Biochemist: The target is (d)CMP kinase from Francisella tularensis, possibly just one domain: FKLLDSGAIYRLAALHCFKNNSSLENEDDVCKTLRNLYISFKIEDDLVKAFLSNQDVTKDILTEQIGMLASKVAAYPTVRAIL
The starting design is a 94-residue minibinder: GYSIDIEGYIEYDEDTDTDYMRFIATVTDSNGRSETLYMRIDSKNHKMLMAPEPFDDEDFDNGDAVKLTDEEAANSFDLFLDKVVELLLDLLNQ

Here is the predicted structure of the unmutated complex.
């Protein structure tokens, strides 16, 4: 399935932190923000959509900006222990 | 035709100060038959439990969870997806 992998999880987590104005430079803020993370995927006949808090964010998580933020949060050991 | 719905969220256990990722997947065939798979992953301790029914902390902690290798833990969501696909294929072959 296109888009459906562990990288998408980190992209959704990063988008969540970005939308909630969390300081991505503060590991504790990131972890606290992730506690209310709610994500979903809907696959229909190979078409994948990704959702954050029931909002379709399929295109939003594919941006270079979100990819960079995802890499930043994935570098935190506590985030990797949660996800 | 088919559909797959996956839901994921974090649970925080105040008693252990630990965050856990949970997934729920529902696979549905073209006839409206569906099957569900529940997963909890403890990425820190490389433990995972998948089951067709909801389970609680005691089920996870009492040794029902399987240990993962380092590689498996790094790819735990992909392992979940493999099982979801297996469940879908079994459903489609009925």
């Amino acid at each position: 399935f296109k888009l459906l992998d562990s990288g998408a999880i980190y992209r959704l987590a990063a988008l969540h932190c970005f939308k909630n104005n969390s300081s991505l430079e503060n590991e504790d803020d990131v972890c606290k923000t992730l506690r209310n993370l709610y994500i979903s995927f809907k696959i229909e006949d190979d078409l994948v959509k990704a959702f954050l808090s029931n909002q379709d964010v399929t295109k939003d998580i594919l941006t270079e900006q979100i990819g960079m933020l995802a890499s930043k949060v994935a570098a935190y050991p506590t985030v990797r222990a949660i996800l | 035709g088919y559909s797959i719905d996956i839901e994921g969220y974090i649970e925080y256990d105040e008693d252990t100060d630990t965050d856990y990722m949970r997934f729920i997947a529902t696979v549905t065939d073209s006839n409206g038959r569906s099957e569900t798979l529940y997963m909890r992953i403890d990425s820190k301790n490389h433990k995972m439990l998948m089951a067709p029914e909801p389970f609680d902390d005691e089920d996870f902690d009492n040794g029902d969870a399987v240990k993962l290798t380092d590689e498996e833990a790094a790819n735990s969501f992909d392992l979940f997806l493999d099982k979801v696909v297996e469940l879908l294929l079994d459903l489609l072959n009925q």
Where do they meet?

Structural biologist: The binder's first strand pairs with the target strand spanning Y38 to E44. Its sheet also covers target L34, R35 and I82, while its second helix lies against target L4 and I9. All structures and binding effects here are computed, not measured.

Biochemist: Take the candidate E7G/Y20F. Binder E7 hydrogen-bonds to target Y38 and lies against it, while Y20 only grazes target I82.

Structural biologist: Predicted binding is unchanged. G7 gives up Y38 and merely brushes target I39 and S40, and F20 stays peripheral, so neither original side chain seems essential. The starting design remains the reference, the best so far.

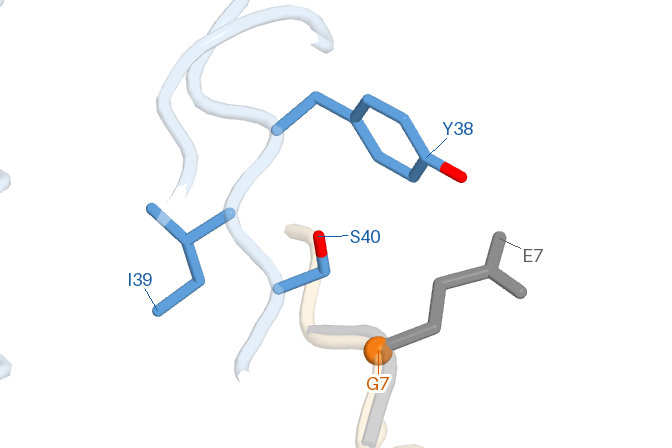
Binder edit E7G near target Y38, I39 and S40, with the old side chain gray, the new orange and target residues blue. The close-ups each come from a single predicted structure, whose polar contacts are dashed; the text counts only contacts that most of the models share.

Biochemist: What about I10V/D19Y? I10 sits among target L34, R35, L37 and I82, and D19 touches I82 and forms a salt bridge with R35.

Structural biologist: Predicted binding is improved, and this becomes the reference. V10 keeps those neighbors and adds a backbone hydrogen bond to L37. Y19 lies against R35 and I82, hydrogen-bonding to R35 and the target's C31 backbone. Smaller valine may let the strands close up while the ring covers the arginine, though their contributions can't be separated.

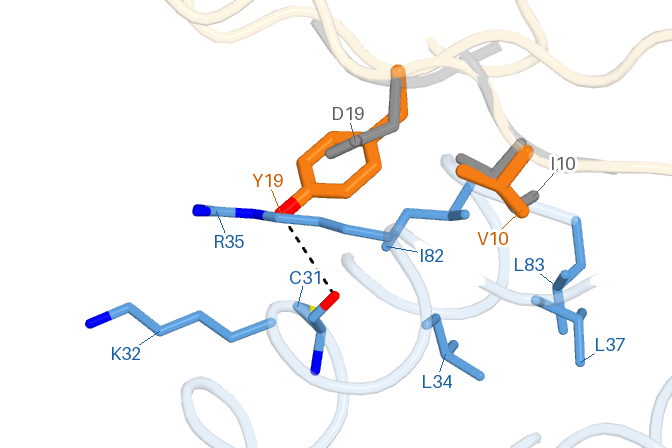
I10V/D19Y beside target C31, L34, R35, L37 and I82.

Biochemist: Y19M/Y20T/F77Y replaces that tyrosine, along with Y20, which has no lasting contact, and F77, which touches target L4, D5, I9 and F41.

Structural biologist: It is predicted to bind more weakly. M19 retains packing but loses both hydrogen bonds, and Y77 leaves L4 and F41, touching target D5, S6 and I9. Losing the ring at 19 or adding a hydroxyl in greasy surroundings could be responsible.

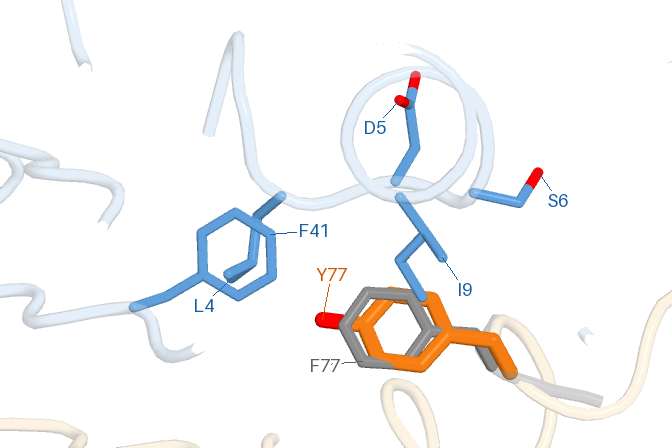
F77Y with target L4, D5, S6, I9 and F41.

Biochemist: And Y19R/K44E/D78E? Besides Y19 on target R35, that involves K44, resting on target A81, and D78, hydrogen-bonded to target S6.

Structural biologist: The predicted effect is negative. E78 keeps the S6 bonds and E44 almost loses A81. R19 puts a positive charge beside R35, so repulsion is a plausible contributor.

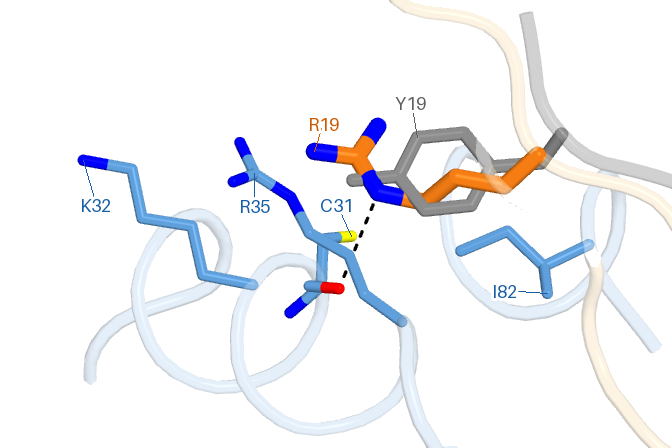
Y19R near target C31, R35 and I82.

Biochemist: In E7I/G8Q/V10Q, E7 contacts target Y38, G8 pairs with the backbone of target I39, and V10 occupies the patch around L34 and I82.

Structural biologist: Predicted binding is sharply reduced, and the binder shifts. I7 still touches Y38, but Q8 now pairs with target L37 and Q10 with R35, while binder Y2 lets go of target D45. A side chain at 8 and a polar group at 10 may push the strand out of register.

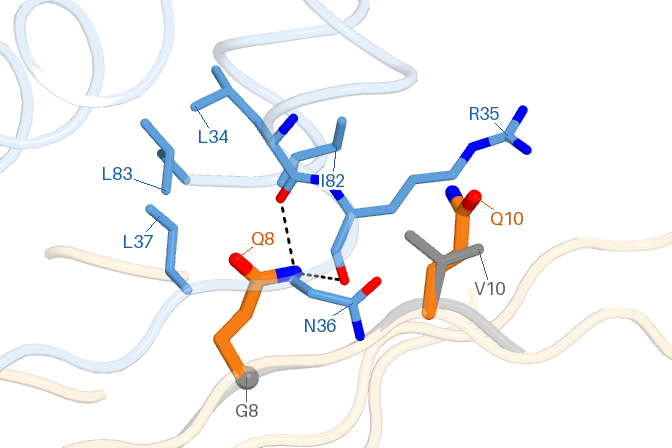
V10Q/G8Q near target L34, R35, L37 and I82, with the old binder laid onto the new pose.

Biochemist: How does D5Y/F77G fare? Binder D5 has a salt bridge to target K42, and F77 reaches target L4, I9 and F41.

Structural biologist: This candidate is predicted to bind more weakly. Y5 rests on target S40 and K42 without the charge pairing, and G77 makes no lasting contact. Glycine probably leaves a hollow and may loosen the helix, though the lost salt bridge could also matter.

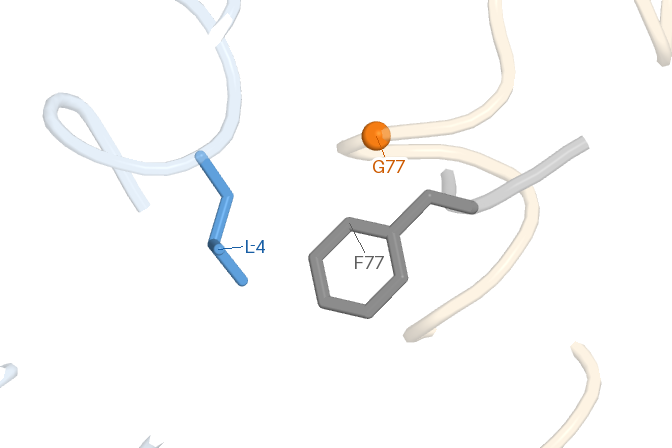
F77G near target L4, with the old binder superimposed on the new pose.

Biochemist: Consider S3T/I41K/F77L. S3 skims target I43 and E44, I41 has no stable contact, and F77 again lies by target L4, D5, I9 and F41.

Structural biologist: The predicted effect is positive, so all three edits enter the reference. T3 rests on E44, and L77 settles against target S6, I9, Y10 and L83. K41 hydrogen-bonds to the backbone of target R80, A81 and L83, and binder A74 and N75 gain bonds to R80. Lysine plausibly suits the carbonyls exposed at that helix end, but no edit is isolated.

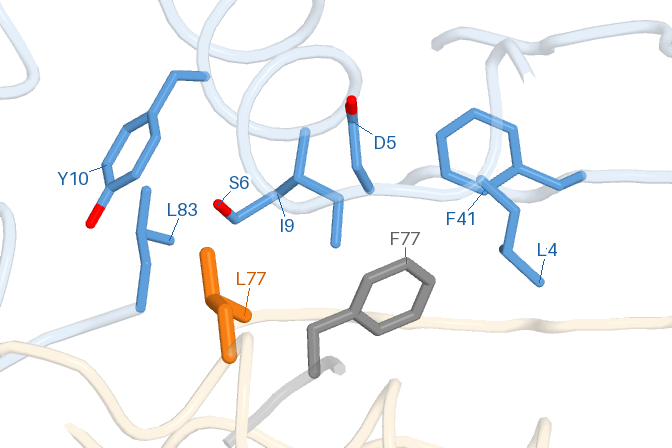
F77L among target L4, S6, I9, Y10, F41 and L83.

Biochemist: V10W/K41W changes that backbone-binding lysine and the valine by target L34, R35, L37 and I82.

Structural biologist: Predicted binding is greatly reduced. W10 loses R35, W41 bonds only to the I82 backbone, and distant binder Y2 loses contacts with target F1 and D45. The bulky rings may disturb how the whole binder sits.

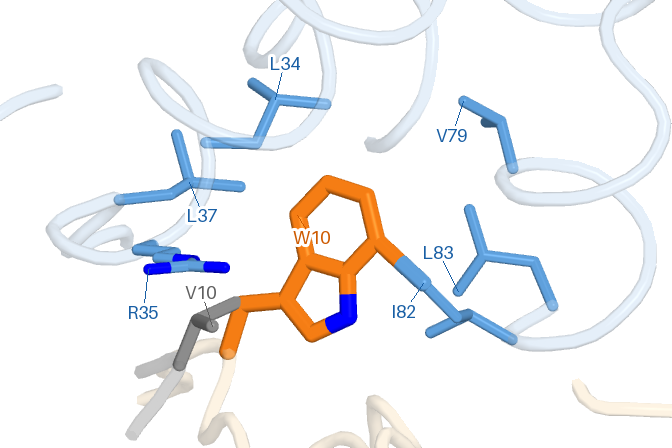
V10W with target L34, R35, L37, I82 and L83.

Biochemist: What of I4A/Y19S/D78Y? I4 pairs with target I43, Y19 spans target C31, R35 and I82, and D78 bonds to target S6.

Structural biologist: It is predicted to bind far more weakly. A4 preserves the I43 contacts, but S19 reaches only I82, and Y78 trades its hydrogen bond for packing on target D5. Binder K41 also loses bonds. Serine is probably too short to cover R35, one of several possible costs.

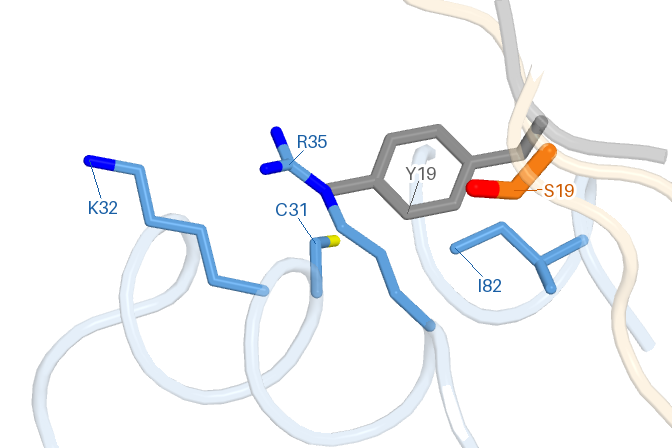
Y19S near target C31, R35 and I82.

Biochemist: With I6E/Y12R, I6 touches target L4 and F41, pairing with the latter's backbone, and Y12 leans on and hydrogen-bonds to target R35.

Structural biologist: Here predicted binding is reduced. E6 keeps F41 but loses L4, and both position 12 and Y19 lose their hydrogen bonds to R35. An acid among hydrophobic residues and a cation beside arginine both look unfavorable.

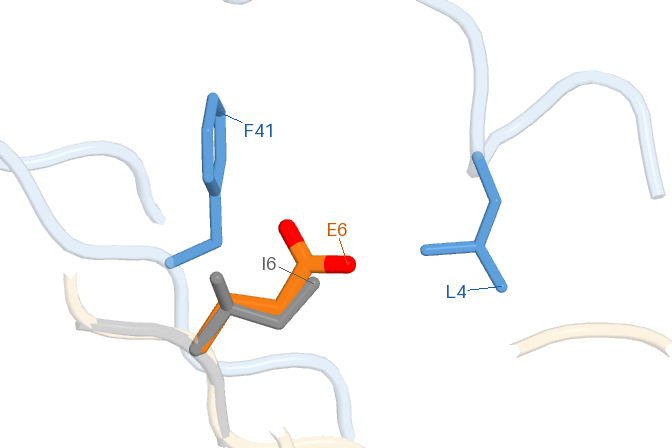
I6E beside target L4 and F41.

Biochemist: And F23L/L81I? F23 contacts target I9, and L81 contacts target L4, D5, S6 and I9.

Structural biologist: The predicted effect is neutral, and the reference stays. L23 loses steady contact, and I81 retains only D5 and S6. These positions apparently tolerate modest hydrophobic swaps, even with less packing.

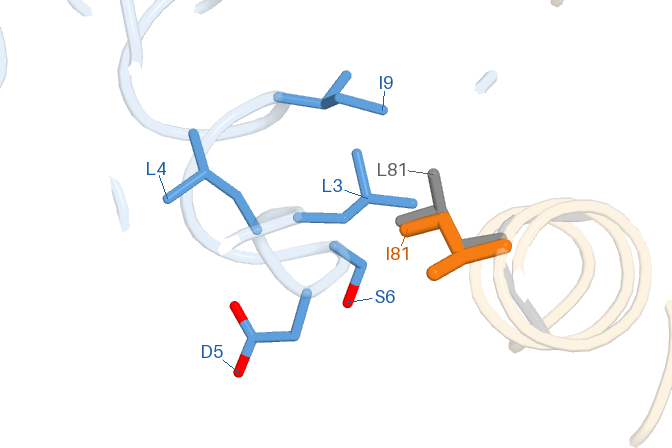
L81I with target L4, D5, S6 and I9.

Biochemist: V10F/F23Y alters that same contact with target I9, plus the valine paired with target L37.

Structural biologist: The predicted effect is strongly negative. F10 keeps its neighbors and adds target L83, but loses the backbone bond to L37. Y23 moves from I9 to L83, and binder Y12 leaves R35. As with tryptophan, a ring at 10 may be too large, although the added hydroxyl at 23 could contribute.

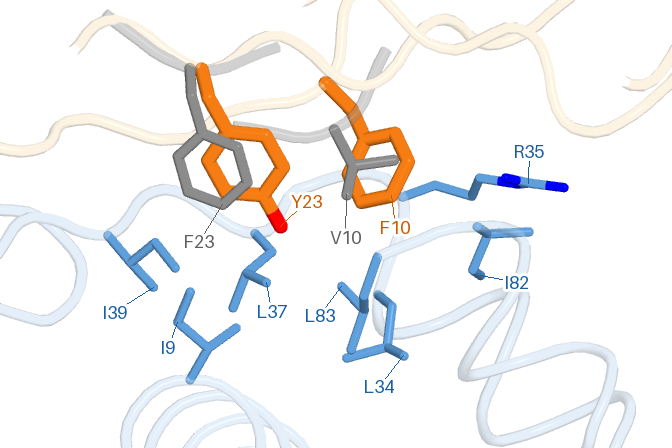
V10F/F23Y near target I9, L34, R35, L37, I82 and L83.

Biochemist: Then I6L/V10I/L81Y? I6 touches target L4 and F41, V10 the L34 patch, and L81 target L4, D5, S6 and I9.

Structural biologist: This one is predicted to bind more weakly. L6 loses L4, Y81 loses S6 and I9, and binder A74 and N75 release target R80. I10 makes the same contacts as valine, so the contacts point more toward the other edits, perhaps tyrosine displacing the helix.

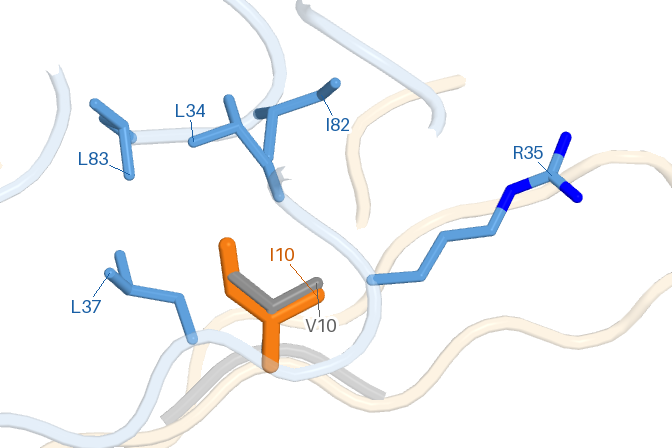
V10I among target L34, R35, L37, I82 and L83.

Biochemist: What does T3V/A74Y do? T3 rests on target E44, and the A74 backbone bonds to target R80.

Structural biologist: It leaves predicted binding essentially unchanged, and neither edit is kept. Both contacts survive and Y74 adds packing on target R80 and A81, while binder D5 loses its salt bridge to K42. Extra contact need not bring a gain.

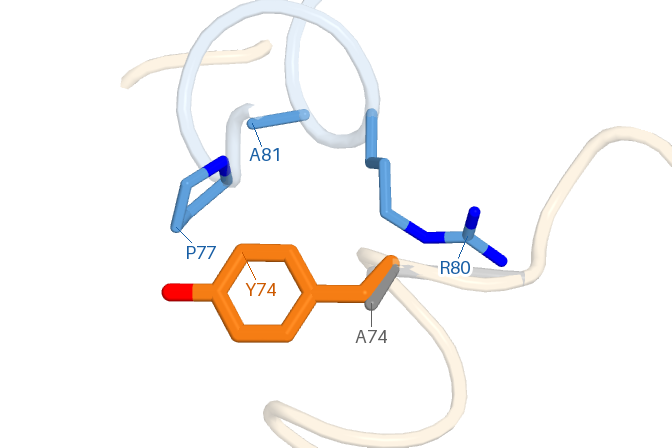
Side chain 74 before and after A74Y, near target P77, R80 and A81.

Biochemist: Y12Q/Y19K replaces both tyrosines that lie against target R35 and hydrogen-bond to it.

Structural biologist: Predicted binding is much reduced. Q12 keeps a hydrogen bond without the packing, while K19 touches R35 and I82 but loses target C31 and its hydrogen bonds. R35 probably prefers aromatic cover to another positive charge.

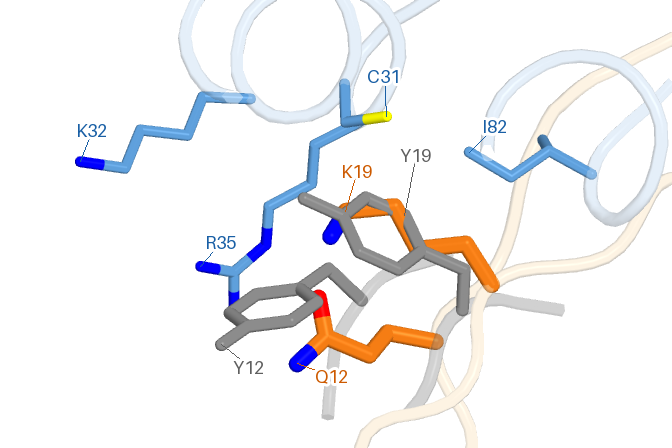
Y19K/Y12Q beside target C31, R35 and I82.

Biochemist: How about Y19F/T26V/S43A? Y19 bonds to target C31 and R35, T26 has no lasting contact, and S43 touches target A81 and I82.

Structural biologist: Predicted binding holds level, so the reference stands. A43 keeps its contacts and V26 stays clear. F19 lies against C31, R35 and I82 without hydrogen bonds, suggesting that the ring matters more than the hydroxyl.

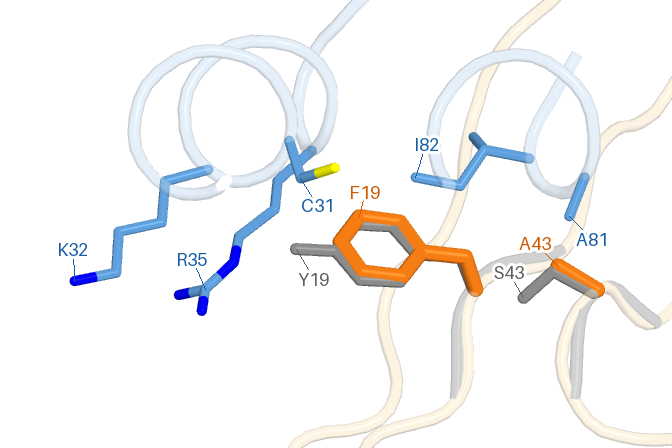
Y19F/S43A with target C31, R35, A81 and I82.

Biochemist: And K41Q/L81Y? K41 bonds to the backbone of target R80, A81 and L83, while L81 touches target L4, D5, S6 and I9.

Structural biologist: The candidate is predicted to bind much more weakly. Q41 only brushes A81 and L83, and Y81 again keeps just L4 and D5. The drop exceeds that of the earlier L81Y candidate, hinting that lysine matters, though the accompanying edits differ.

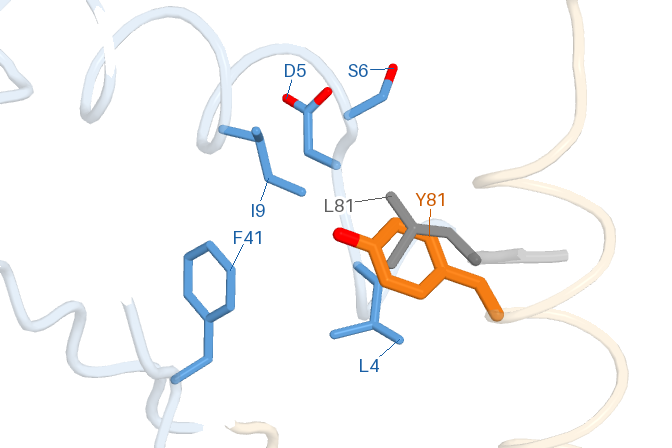
L81Y near target L4, D5, S6, I9 and F41.

Biochemist: Which design is best overall?

Structural biologist: The one carrying S3T/I10V/D19Y/I41K/F77L, predicted to bind far more tightly than the start, with a confidently modelled interface: GYTIDIEGYVEYDEDTDTYYMRFIATVTDSNGRSETLYMRKDSKNHKMLMAPEPFDDEDFDNGDAVKLTDEEAANSLDLFLDKVVELLLDLLNQ

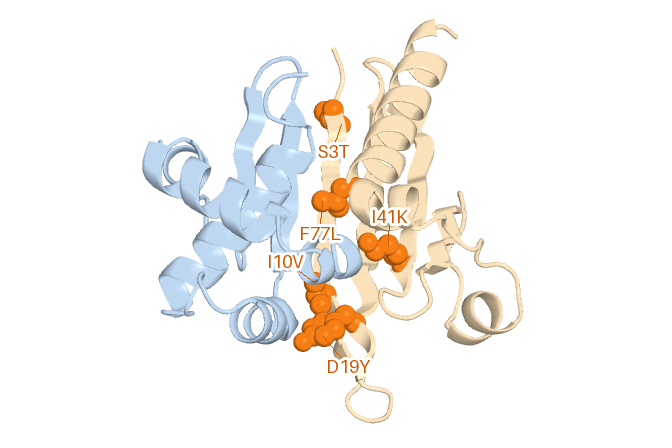
The final complex, with the target pale blue, the binder pale orange and side chains differing from the start as orange spheres.

Biochemist: So what does this target want from a binder?

Structural biologist: The predictions favor a strand paired through binder positions 4, 6, 8 and 10 with target I43, F41, I39 and L37, keeping isoleucine at 6, glycine at 8 and compact valine at 10. They favor aromatic rings at 12 and 19 over target R35, and lysine at 41 reaching the backbone of target R80 to L83. Mid-sized aliphatic residues suit 77 and 81, facing the target helix around S6 and I9.

They disfavor positive charges beside R35, an acid at 6, bulky or polar residues at 10, glycine at 77, and tyrosine at 77 or 81. Because every candidate combines edits, each preference is an inference.